Engineer: How does a binder grip a mostly helical patch where alanines, leucines and isoleucines lie among arginines and aspartates? It has to cover the greasy surface while leaving the charges with water or a polar partner. The target is an anti-anti-sigma factor from Ilumatobacter, and the binder is a nanobody.

The target sequence is: MSPLGRIRERGDGTTVVDLDGDADLGALPTLHQLLTRAVDRATNVVLVDLDGLTVLDDAALGLVIGAAAAARRRGVELRLVCTEPRRRERLADTRLDQIVPVDDRTTH

The starting nanobody is: QVQLQESGGGVVGPGGSLRLACAFSGRTSGILVMAWFRQTPGEERDFVAAIFWSDGTTSYGDFVEGRFTITRDNAKNTVNLQMNFLKPEDTADYYCAAYAFTSSGRLKLYWGQGTQVTVSS

A model of the two together, with the target as the first chain:
């Protein structure tokens, strides 16, 4: 089953997507719908919190990249939250963290 | 599985313009993002511009300040970077990059060889 995802609003125009579990091939349709809803609802920033995920495969990461593009079309910035060192290194090695900003804070 | 070749670099004076091109070939069906990065000696590669393949959405590094434009030409299998109002600070090796899925579904970053841009008075 797809990751357990929730969308919540902060009062500053930030929409937060809390992801949990496994973002693998089986979860792609659910993940896509969740990201689309978040981007459509956001007025300023979408934070996609990766810290609850056990698995984030490359196909799921591709959907997150696509969501960042969709957010830009709406004038909204999509940012990632990632504190896990190995995952941060993966994002840095691919330079993806220069295209989609990555925060290390988990104060959501 | 993706091959990239840059061209169009050269020497230009401050305020001048250059147009870089990146020809891509090979397994192009898996391309998700095409991008330009730049590198000065002793530095990490810095993000310049990206174009998302699905919808043509673009993104730029902050230092671009509206001076560069990334475009694609699907008929020629190229991605171009129009650079206007060049400053000495823009002097760097410019690399084309592709984020693409392999046949096994892994997301990989492919690099070209680079093309040198020198802005000097």
């Amino acid at each position: 089953m797809s990751p357990l995802g929730r969308i919540r609003e902060r009062g500053d125009g930030t929409t937060v997507v809390d992801l949990d579990g496994d973002a693998d091939l089986g979860a792609l349709p659910t993940l896509h719908q969740l990201l689309t809803r978040a981007v459509d609802r956001a007025t300023n920033v979408v934070l996609v919190d990766l810290d609850g995920l056990t698995v984030l495969d490359d196909a799921a990461l591709g959907l997150v990249i696509g969501a960042a593009a969709a957010a830009r079309r709406r004038g909204v910035e999509l940012r990632l939250v990632c504190t896990e060192p190995r995952r941060r290194e993966r994002l840095a090695d691919t330079r993806l963290d220069q295209i989609v900003p990555v925060d290390d804070r988990t104060t959501h | 599985q993706v091959q990239l070749q840059e061209s169009g670099g050269g020497v230009v004076g401050p305020g001048g313009s250059l147009r870089l091109a990146c020809a891509f070939s090979g397994r192009t069906s898996g391309i998700l993002v095409m991008a330009w990065f730049r590198q000065t000696p002793g530095e990490e590669r810095d993000f310049v511009a990206a174009i998302f393949w699905s919808d043509g959405t673009t993104s730029y590094g902050d230092f671009v300040e509206g001076r560069f434009t990334i475009t694609r030409d699907n008929a020629k299998n190229t991605v171009n970077l129009q650079m206007n109002f060049l400053k000495p600070e823009d002097t760097a090796d410019y690399y084309c990059a592709a984020y693409a899925f392999t046949s096994s579904g892994r997301l990989k970053l492919y690099w070209g060889q680079g093309t040198q841009v020198t802005v000097s008075s």

Analyst: The structures and binding effects here, however plausible, are computed rather than measured. Numbering runs sequentially along each chain, without an antibody scheme.

At the start, the binder's CDR1 touches target Gly62 and Ile65, while CDR2 lies along target Ile65, Ala69, Arg72 and Arg73. CDR3 reaches target Asp58, Ala59, Thr94 and Ile99, and the framework meets target Arg95, Gln98 and Ile99.

Engineer: What happens with lysine in place of Leu107, in the binder's CDR3?

Analyst: That design is expected to be a far weaker binder than the start. Leucine rests against target Asp58 and hydrogen-bonds to it through its own backbone, whereas the variant has no reliable bound arrangement. A nearby acid is apparently not enough to make lysine welcome.

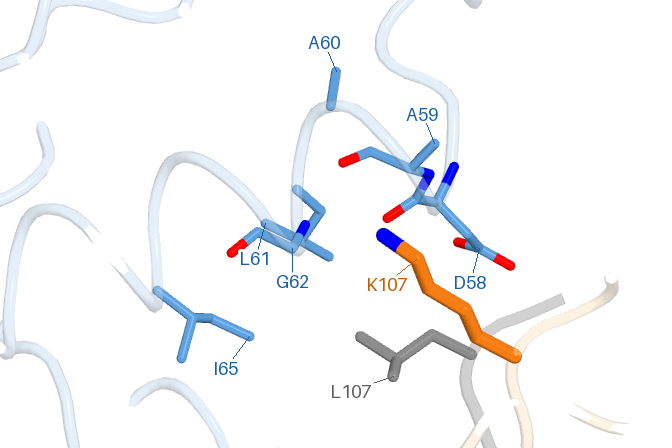
Lysine in place of Leu107, overlaid on the earlier pose near target Asp58 and Leu61, with the old side chain gray, the new one orange and target residues blue. Each close-up shows one of several predicted models, with close polar atoms joined by dashes; the text counts only contacts that most of the models share.

Engineer: And in CDR2, phenylalanine in place of Thr57 with tyrosine in place of Ser59?

Analyst: The pair ranks far lower than the start. Threonine lies against target Ala69 and Arg73, and serine hydrogen-bonds to target Arg72. With both rings present, the binder cannot be placed with confidence. Crowding against the helix is plausible, though neither swap can be blamed alone.

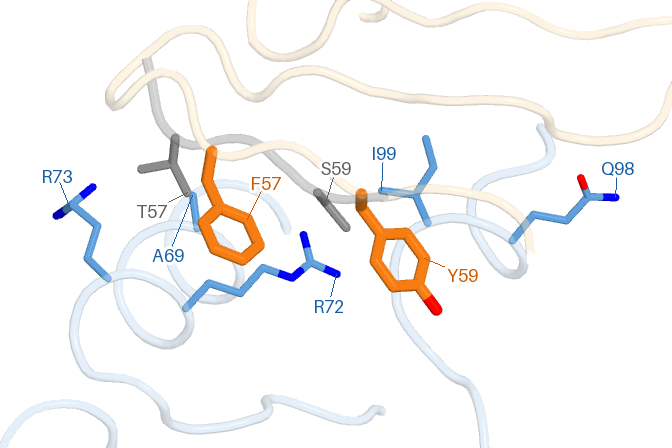
Phenylalanine in place of Thr57 and tyrosine in place of Ser59, near target Ala69, Arg72 and Arg73.

Engineer: What about proline in place of Phe52 in CDR2, plus aspartate in place of Leu107?

Analyst: This also ranks far lower, with no dependable complex. Proline removes a ring that covers target Ile65 and Ala69 and may distort the backbone, while aspartate brings a like charge toward target Asp58. Either could account for the loss.

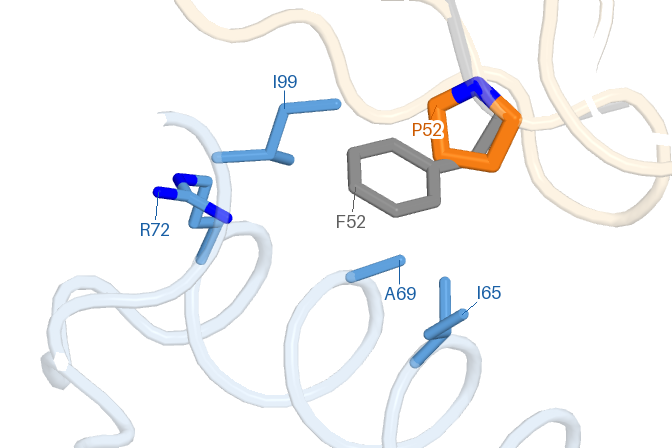
Proline in place of Phe52, overlaid on the earlier pose near target Ile65 and Ala69.

Engineer: Suppose it is aspartate in place of Phe52 and valine in place of Leu107?

Analyst: A far weaker binder is expected, and its placement is uncertain. Aspartate would put a charge against nonpolar target Ile65 and Ala69, and valine has less reach than leucine beside target Asp58. The trial does not separate those possible costs.

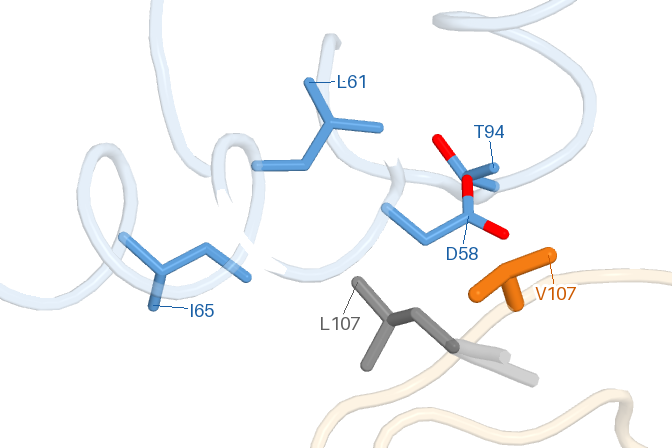
Valine in place of Leu107, near target Asp58 and Leu61.

Engineer: How does isoleucine in place of Leu107 fare alone?

Analyst: It ranks lower, so the start remains the best design so far. Isoleucine keeps the contact and backbone hydrogen bond with target Asp58 and adds target Leu61, but binder Leu32 loses target Ile65. Branching nearer the backbone may shift how the binder sits, even with size and greasiness unchanged.

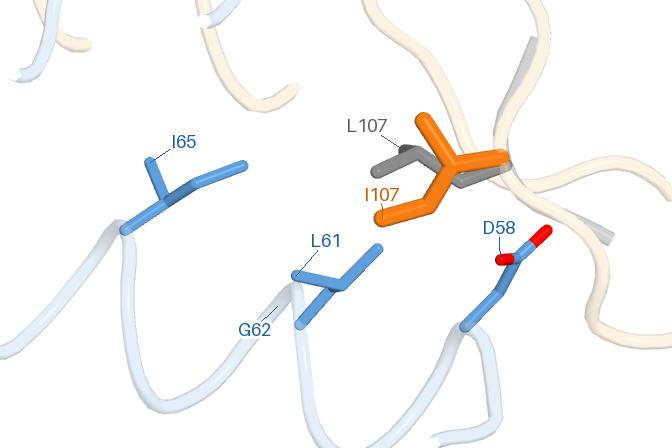
Isoleucine in place of Leu107, near target Asp58, Leu61 and Ile65.

Engineer: What does arginine in place of Leu109 do, further along CDR3?

Analyst: This design is expected to be a stronger binder and becomes the best design so far. Leucine simply leans on target Thr94. Arginine keeps that contact and hydrogen-bonds to the backbone of target Asp93 and Thr94. Its long side chain can deliver donors to carbonyl oxygens, which probably explains the gain.

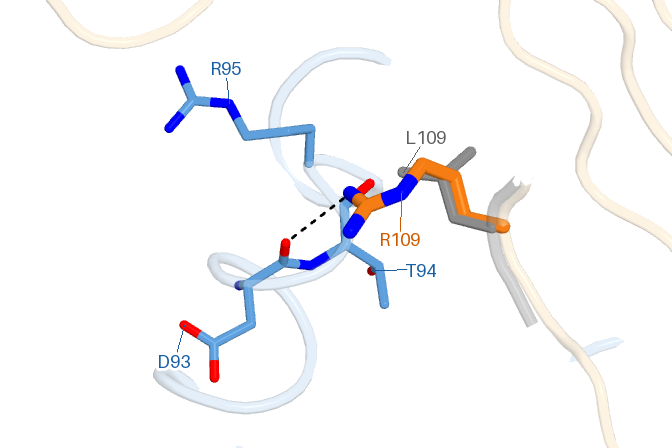
Arginine in place of Leu109, near target Asp93, Thr94 and Arg95.

Engineer: With that carried forward, what about tyrosine in place of Arg106 in CDR3?

Analyst: The swap ranks lower. Both residues only graze target Asp58, so the contacts do not explain the difference.

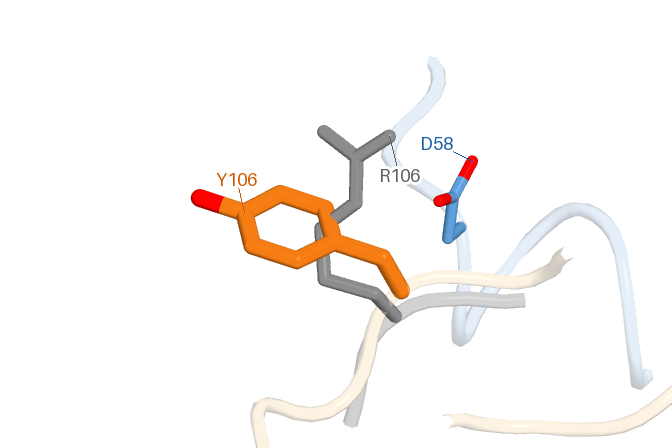
Tyrosine in place of Arg106, near target Asp58.

Engineer: And in the same loop, proline in place of Phe101 with asparagine in place of Gly105?

Analyst: Together they rank far lower. Phenylalanine covers target Asp58 and Ala59, which glycine just brushes, and the variant finds no convincing fit. Losing the ring could matter, as could restricting the loop's backbone by adding proline or removing glycine.

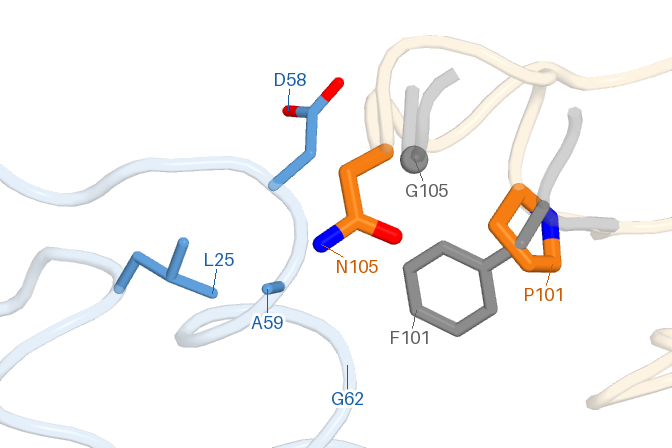
Proline in place of Phe101 and asparagine in place of Gly105, overlaid on the earlier pose near target Asp58 and Ala59.

Engineer: What comes of glycine in place of Arg106?

Analyst: It is expected to be a weaker binder, so arginine stays. Contact with target Asp58 remains marginal. Since both a large and a tiny neutral replacement lose ground, longer-range attraction to that acid may matter, but this is an inference.

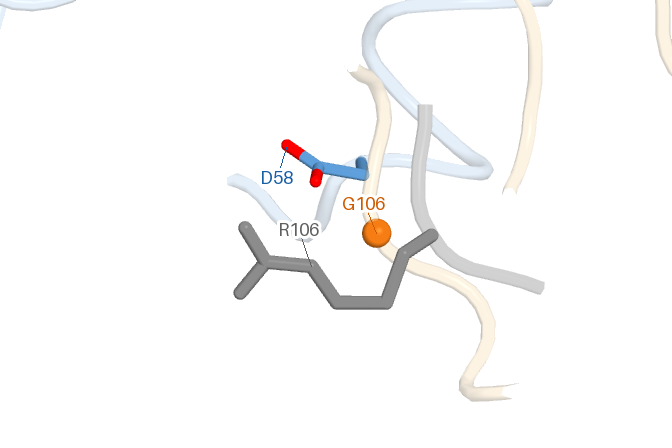
Glycine in place of Arg106, near target Asp58.

Engineer: How about serine in place of Gly30 in CDR1, with leucine in place of Tyr99 in CDR3?

Analyst: That ranks lower than the best design so far. Binder position 30 has no lasting target contact either way. Tyrosine hydrogen-bonds to the backbone of target Thr94 and touches Thr94, Leu96 and Ile99, while leucine keeps only the Thr94 contact. Binder Arg109 gains target Arg95, but binder Leu32 loses target Ile65. Thinner coverage may be responsible, though an effect of serine on loop shape cannot be excluded.

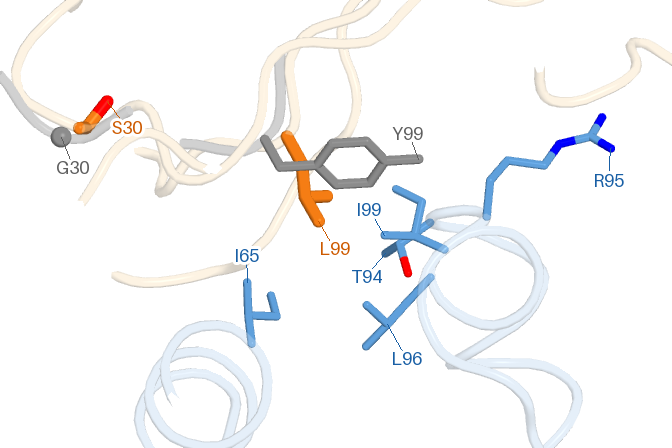
Leucine in place of Tyr99 and serine in place of Gly30, with target Thr94, Leu96 and Ile99.

Engineer: What happens with asparagine in place of Asp55, in CDR2?

Analyst: It ranks higher and is carried forward. Aspartate forms a salt bridge with target Arg73. Asparagine gives that up, but lies against target Ala69 and Arg73, hydrogen-bonds to the Ala69 backbone, and bonds to Arg73 through its own backbone. Meanwhile binder Thr57 loses target Ala69, and binder Ser59 no longer nestles against target Arg72. A neutral amide can donate hydrogen bonds and is cheaper to bury than a charge, which may outweigh those losses.

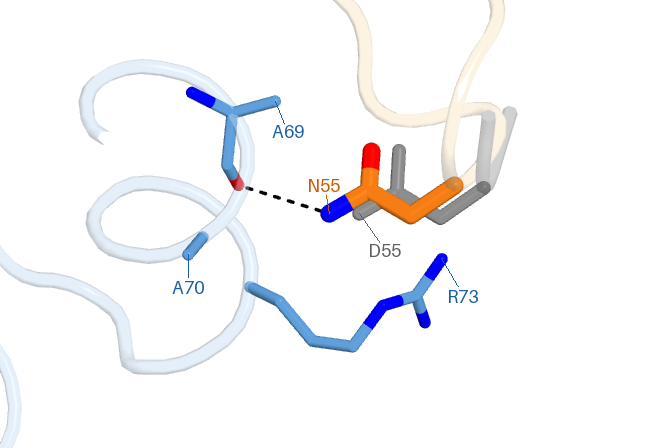
Asparagine in place of Asp55, near target Ala69, Ala70 and Arg73.

Engineer: And isoleucine in place of Val33 in CDR1, with leucine in place of Arg109?

Analyst: The result is expected to be a stronger binder, and both swaps are kept. Valine scarcely reaches target Ile65 and Ile99, whereas isoleucine settles against both. The restored leucine retains target Thr94 but gives up arginine's hydrogen bonds. Elsewhere, binder Phe52 gains target Ala68, and binder Tyr99 gains hydrogen bonds to the backbone of target Arg95 and Leu96. Better nonpolar filling is a reasonable guess, since arginine outranks leucine earlier, but isoleucine is never tested alone.

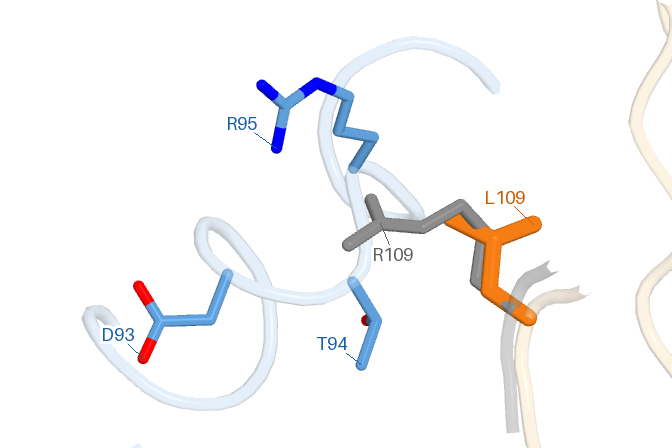
Leucine in place of Arg109, near target Asp93, Thr94 and Arg95.

Engineer: What about tyrosine in place of Phe52 and serine in place of Thr57?

Analyst: They rank about level with the best design so far and are not adopted. Tyrosine retains target Ile65, Ala68 and Ala69 but loses Ile99. Serine keeps target Arg72, loses Arg73 and hydrogen-bonds to the Ala69 backbone. Binder Leu109 gains target Arg95, while the backbone of binder Thr58 loses its bond to target Arg72. Gains and losses may cancel.

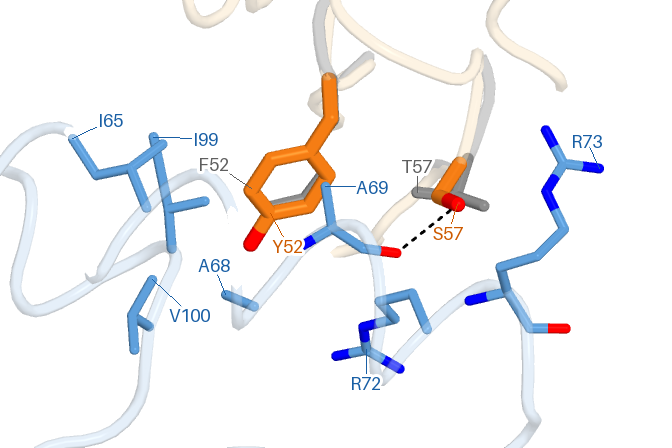
Tyrosine in place of Phe52 and serine in place of Thr57, near target Ile65, Ala69 and Arg72.

Engineer: How does methionine in place of Trp53 fare, also in CDR2?

Analyst: The ranking is essentially unchanged, and tryptophan stays. Neither side chain keeps in contact with the target, which fits that indifference.

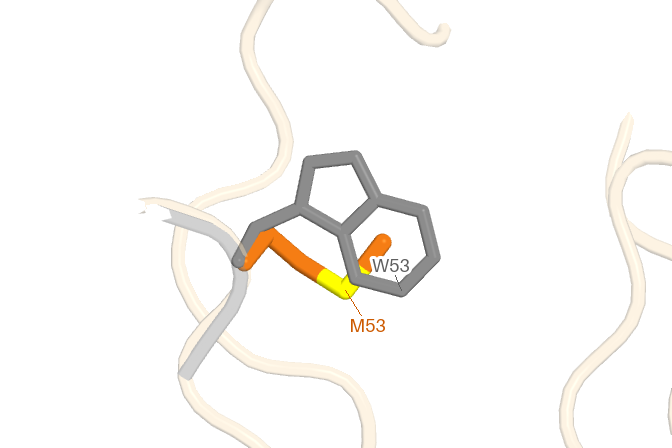
Methionine in place of Trp53, with no target residue close enough to be drawn.

Engineer: And valine in place of Asn55, with arginine in place of Gly105?

Analyst: A weaker binder is expected. Valine still touches target Ala69, but the hydrogen bonds to Ala69 and Arg73 disappear. Arginine reaches target Leu25, where glycine only skims target Asp58. Binder Phe52 also loses target Ala68, and binder Tyr99 loses its bonds to target Arg95 and Leu96. The missing amide is one plausible cause, and a displaced CDR3 is another.

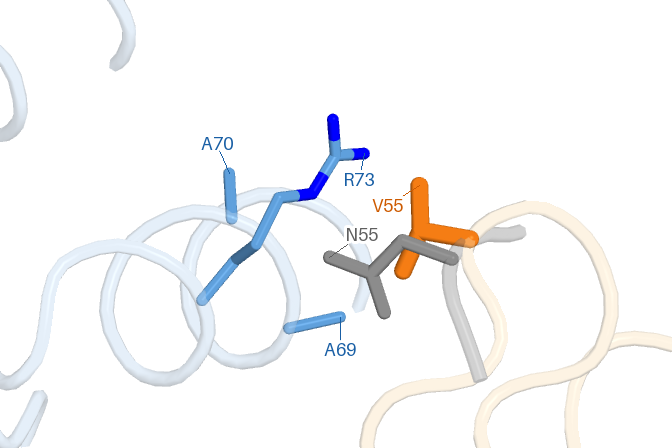
Valine in place of Asn55, near target Ala69 and Arg73.

Engineer: What does serine in place of Thr57 do alongside leucine in place of Tyr99?

Analyst: This pair ranks higher and gives the new best design so far. Serine trades threonine's contacts with target Arg72 and Arg73 for a hydrogen bond to the Ala69 backbone. Leucine touches only target Thr94, giving up tyrosine's contacts with Leu96 and Ile99 and its bonds to the backbone of Thr94, Arg95 and Leu96. Binder Leu109 gains target Arg95, and binder Phe47 loses its backbone bond to target Gln98.

These contacts do not readily explain the gain. Each swap appears earlier in a pair that brings no improvement, so the surrounding sequence may matter, and neither earns the credit alone.

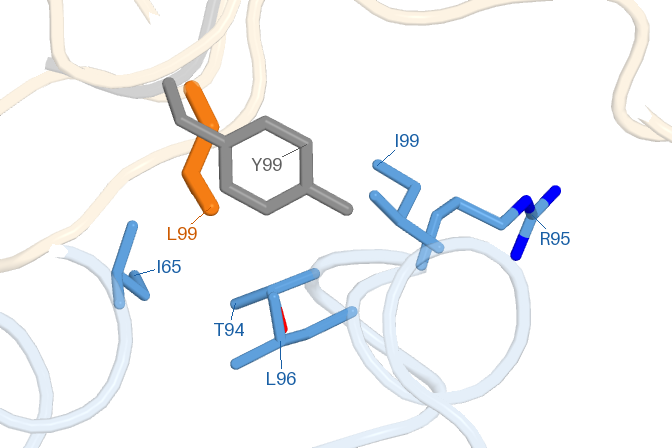
Leucine in place of Tyr99, near target Thr94, Leu96 and Ile99.

Engineer: What about valine in place of Phe52?

Analyst: It is expected to be a far weaker binder, so phenylalanine stays. The ring now spans target Ile65, Ala68, Ala69, Arg72 and Ile99, and with valine no trustworthy complex emerges. This lone swap suggests that greasiness is insufficient here without a ring's breadth and reach.

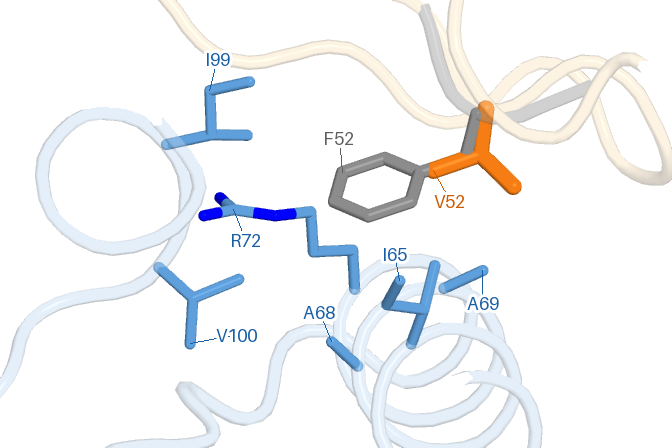
Valine in place of Phe52, overlaid on the earlier pose near target Ile65, Ala69 and Ile99.

Engineer: Which design is best overall?

Analyst: It has isoleucine in place of Val33, asparagine in place of Asp55, serine in place of Thr57 and leucine in place of Tyr99. It ranks far higher than the start, and its interface is predicted with confidence.

Its sequence is: QVQLQESGGGVVGPGGSLRLACAFSGRTSGILIMAWFRQTPGEERDFVAAIFWSNGSTSYGDFVEGRFTITRDNAKNTVNLQMNFLKPEDTADYYCAALAFTSSGRLKLYWGQGTQVTVSS

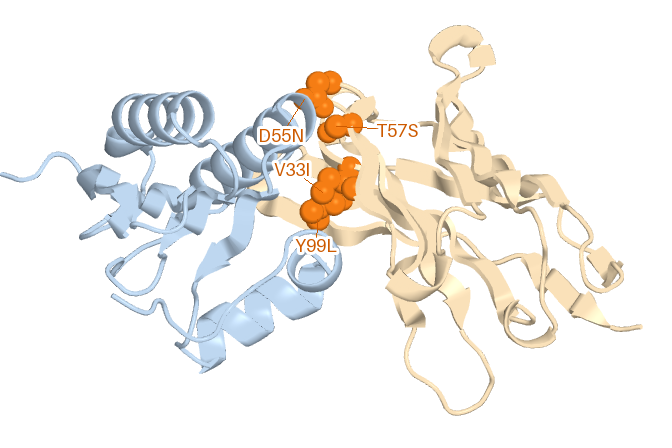
The whole final complex, with the target pale blue, the binder pale orange and side chains that differ from the start as orange spheres.

Engineer: So what does this target want from a binder?

Analyst: The predictions favor broad nonpolar cover over target Ile65, Ala69 and Ile99, with an aromatic ring at binder position 52 and binder Leu32 and Ile33 alongside. In CDR2 they favor small, neutral hydrogen-bonding residues: Asn55 and Ser57 for the backbone of target Ala69, and Ser59 for target Arg72.

Near target Asp58, they favor keeping binder Phe101, Arg106 and Leu107. Near target Thr94 the choice seems to depend on context, with tyrosine or leucine at binder position 99 and arginine or leucine at 109. Framework Phe37, Phe47 and Trp111 cover target Arg95, Gln98 and Ile99, though no trial varies them.

The predictions argue against shrinking binder Phe52 or replacing binder Leu107, even with its isomer. Less certainly, because the swaps come in pairs, they disfavor bulky rings at binder positions 57 and 59 and proline at a contacting phenylalanine.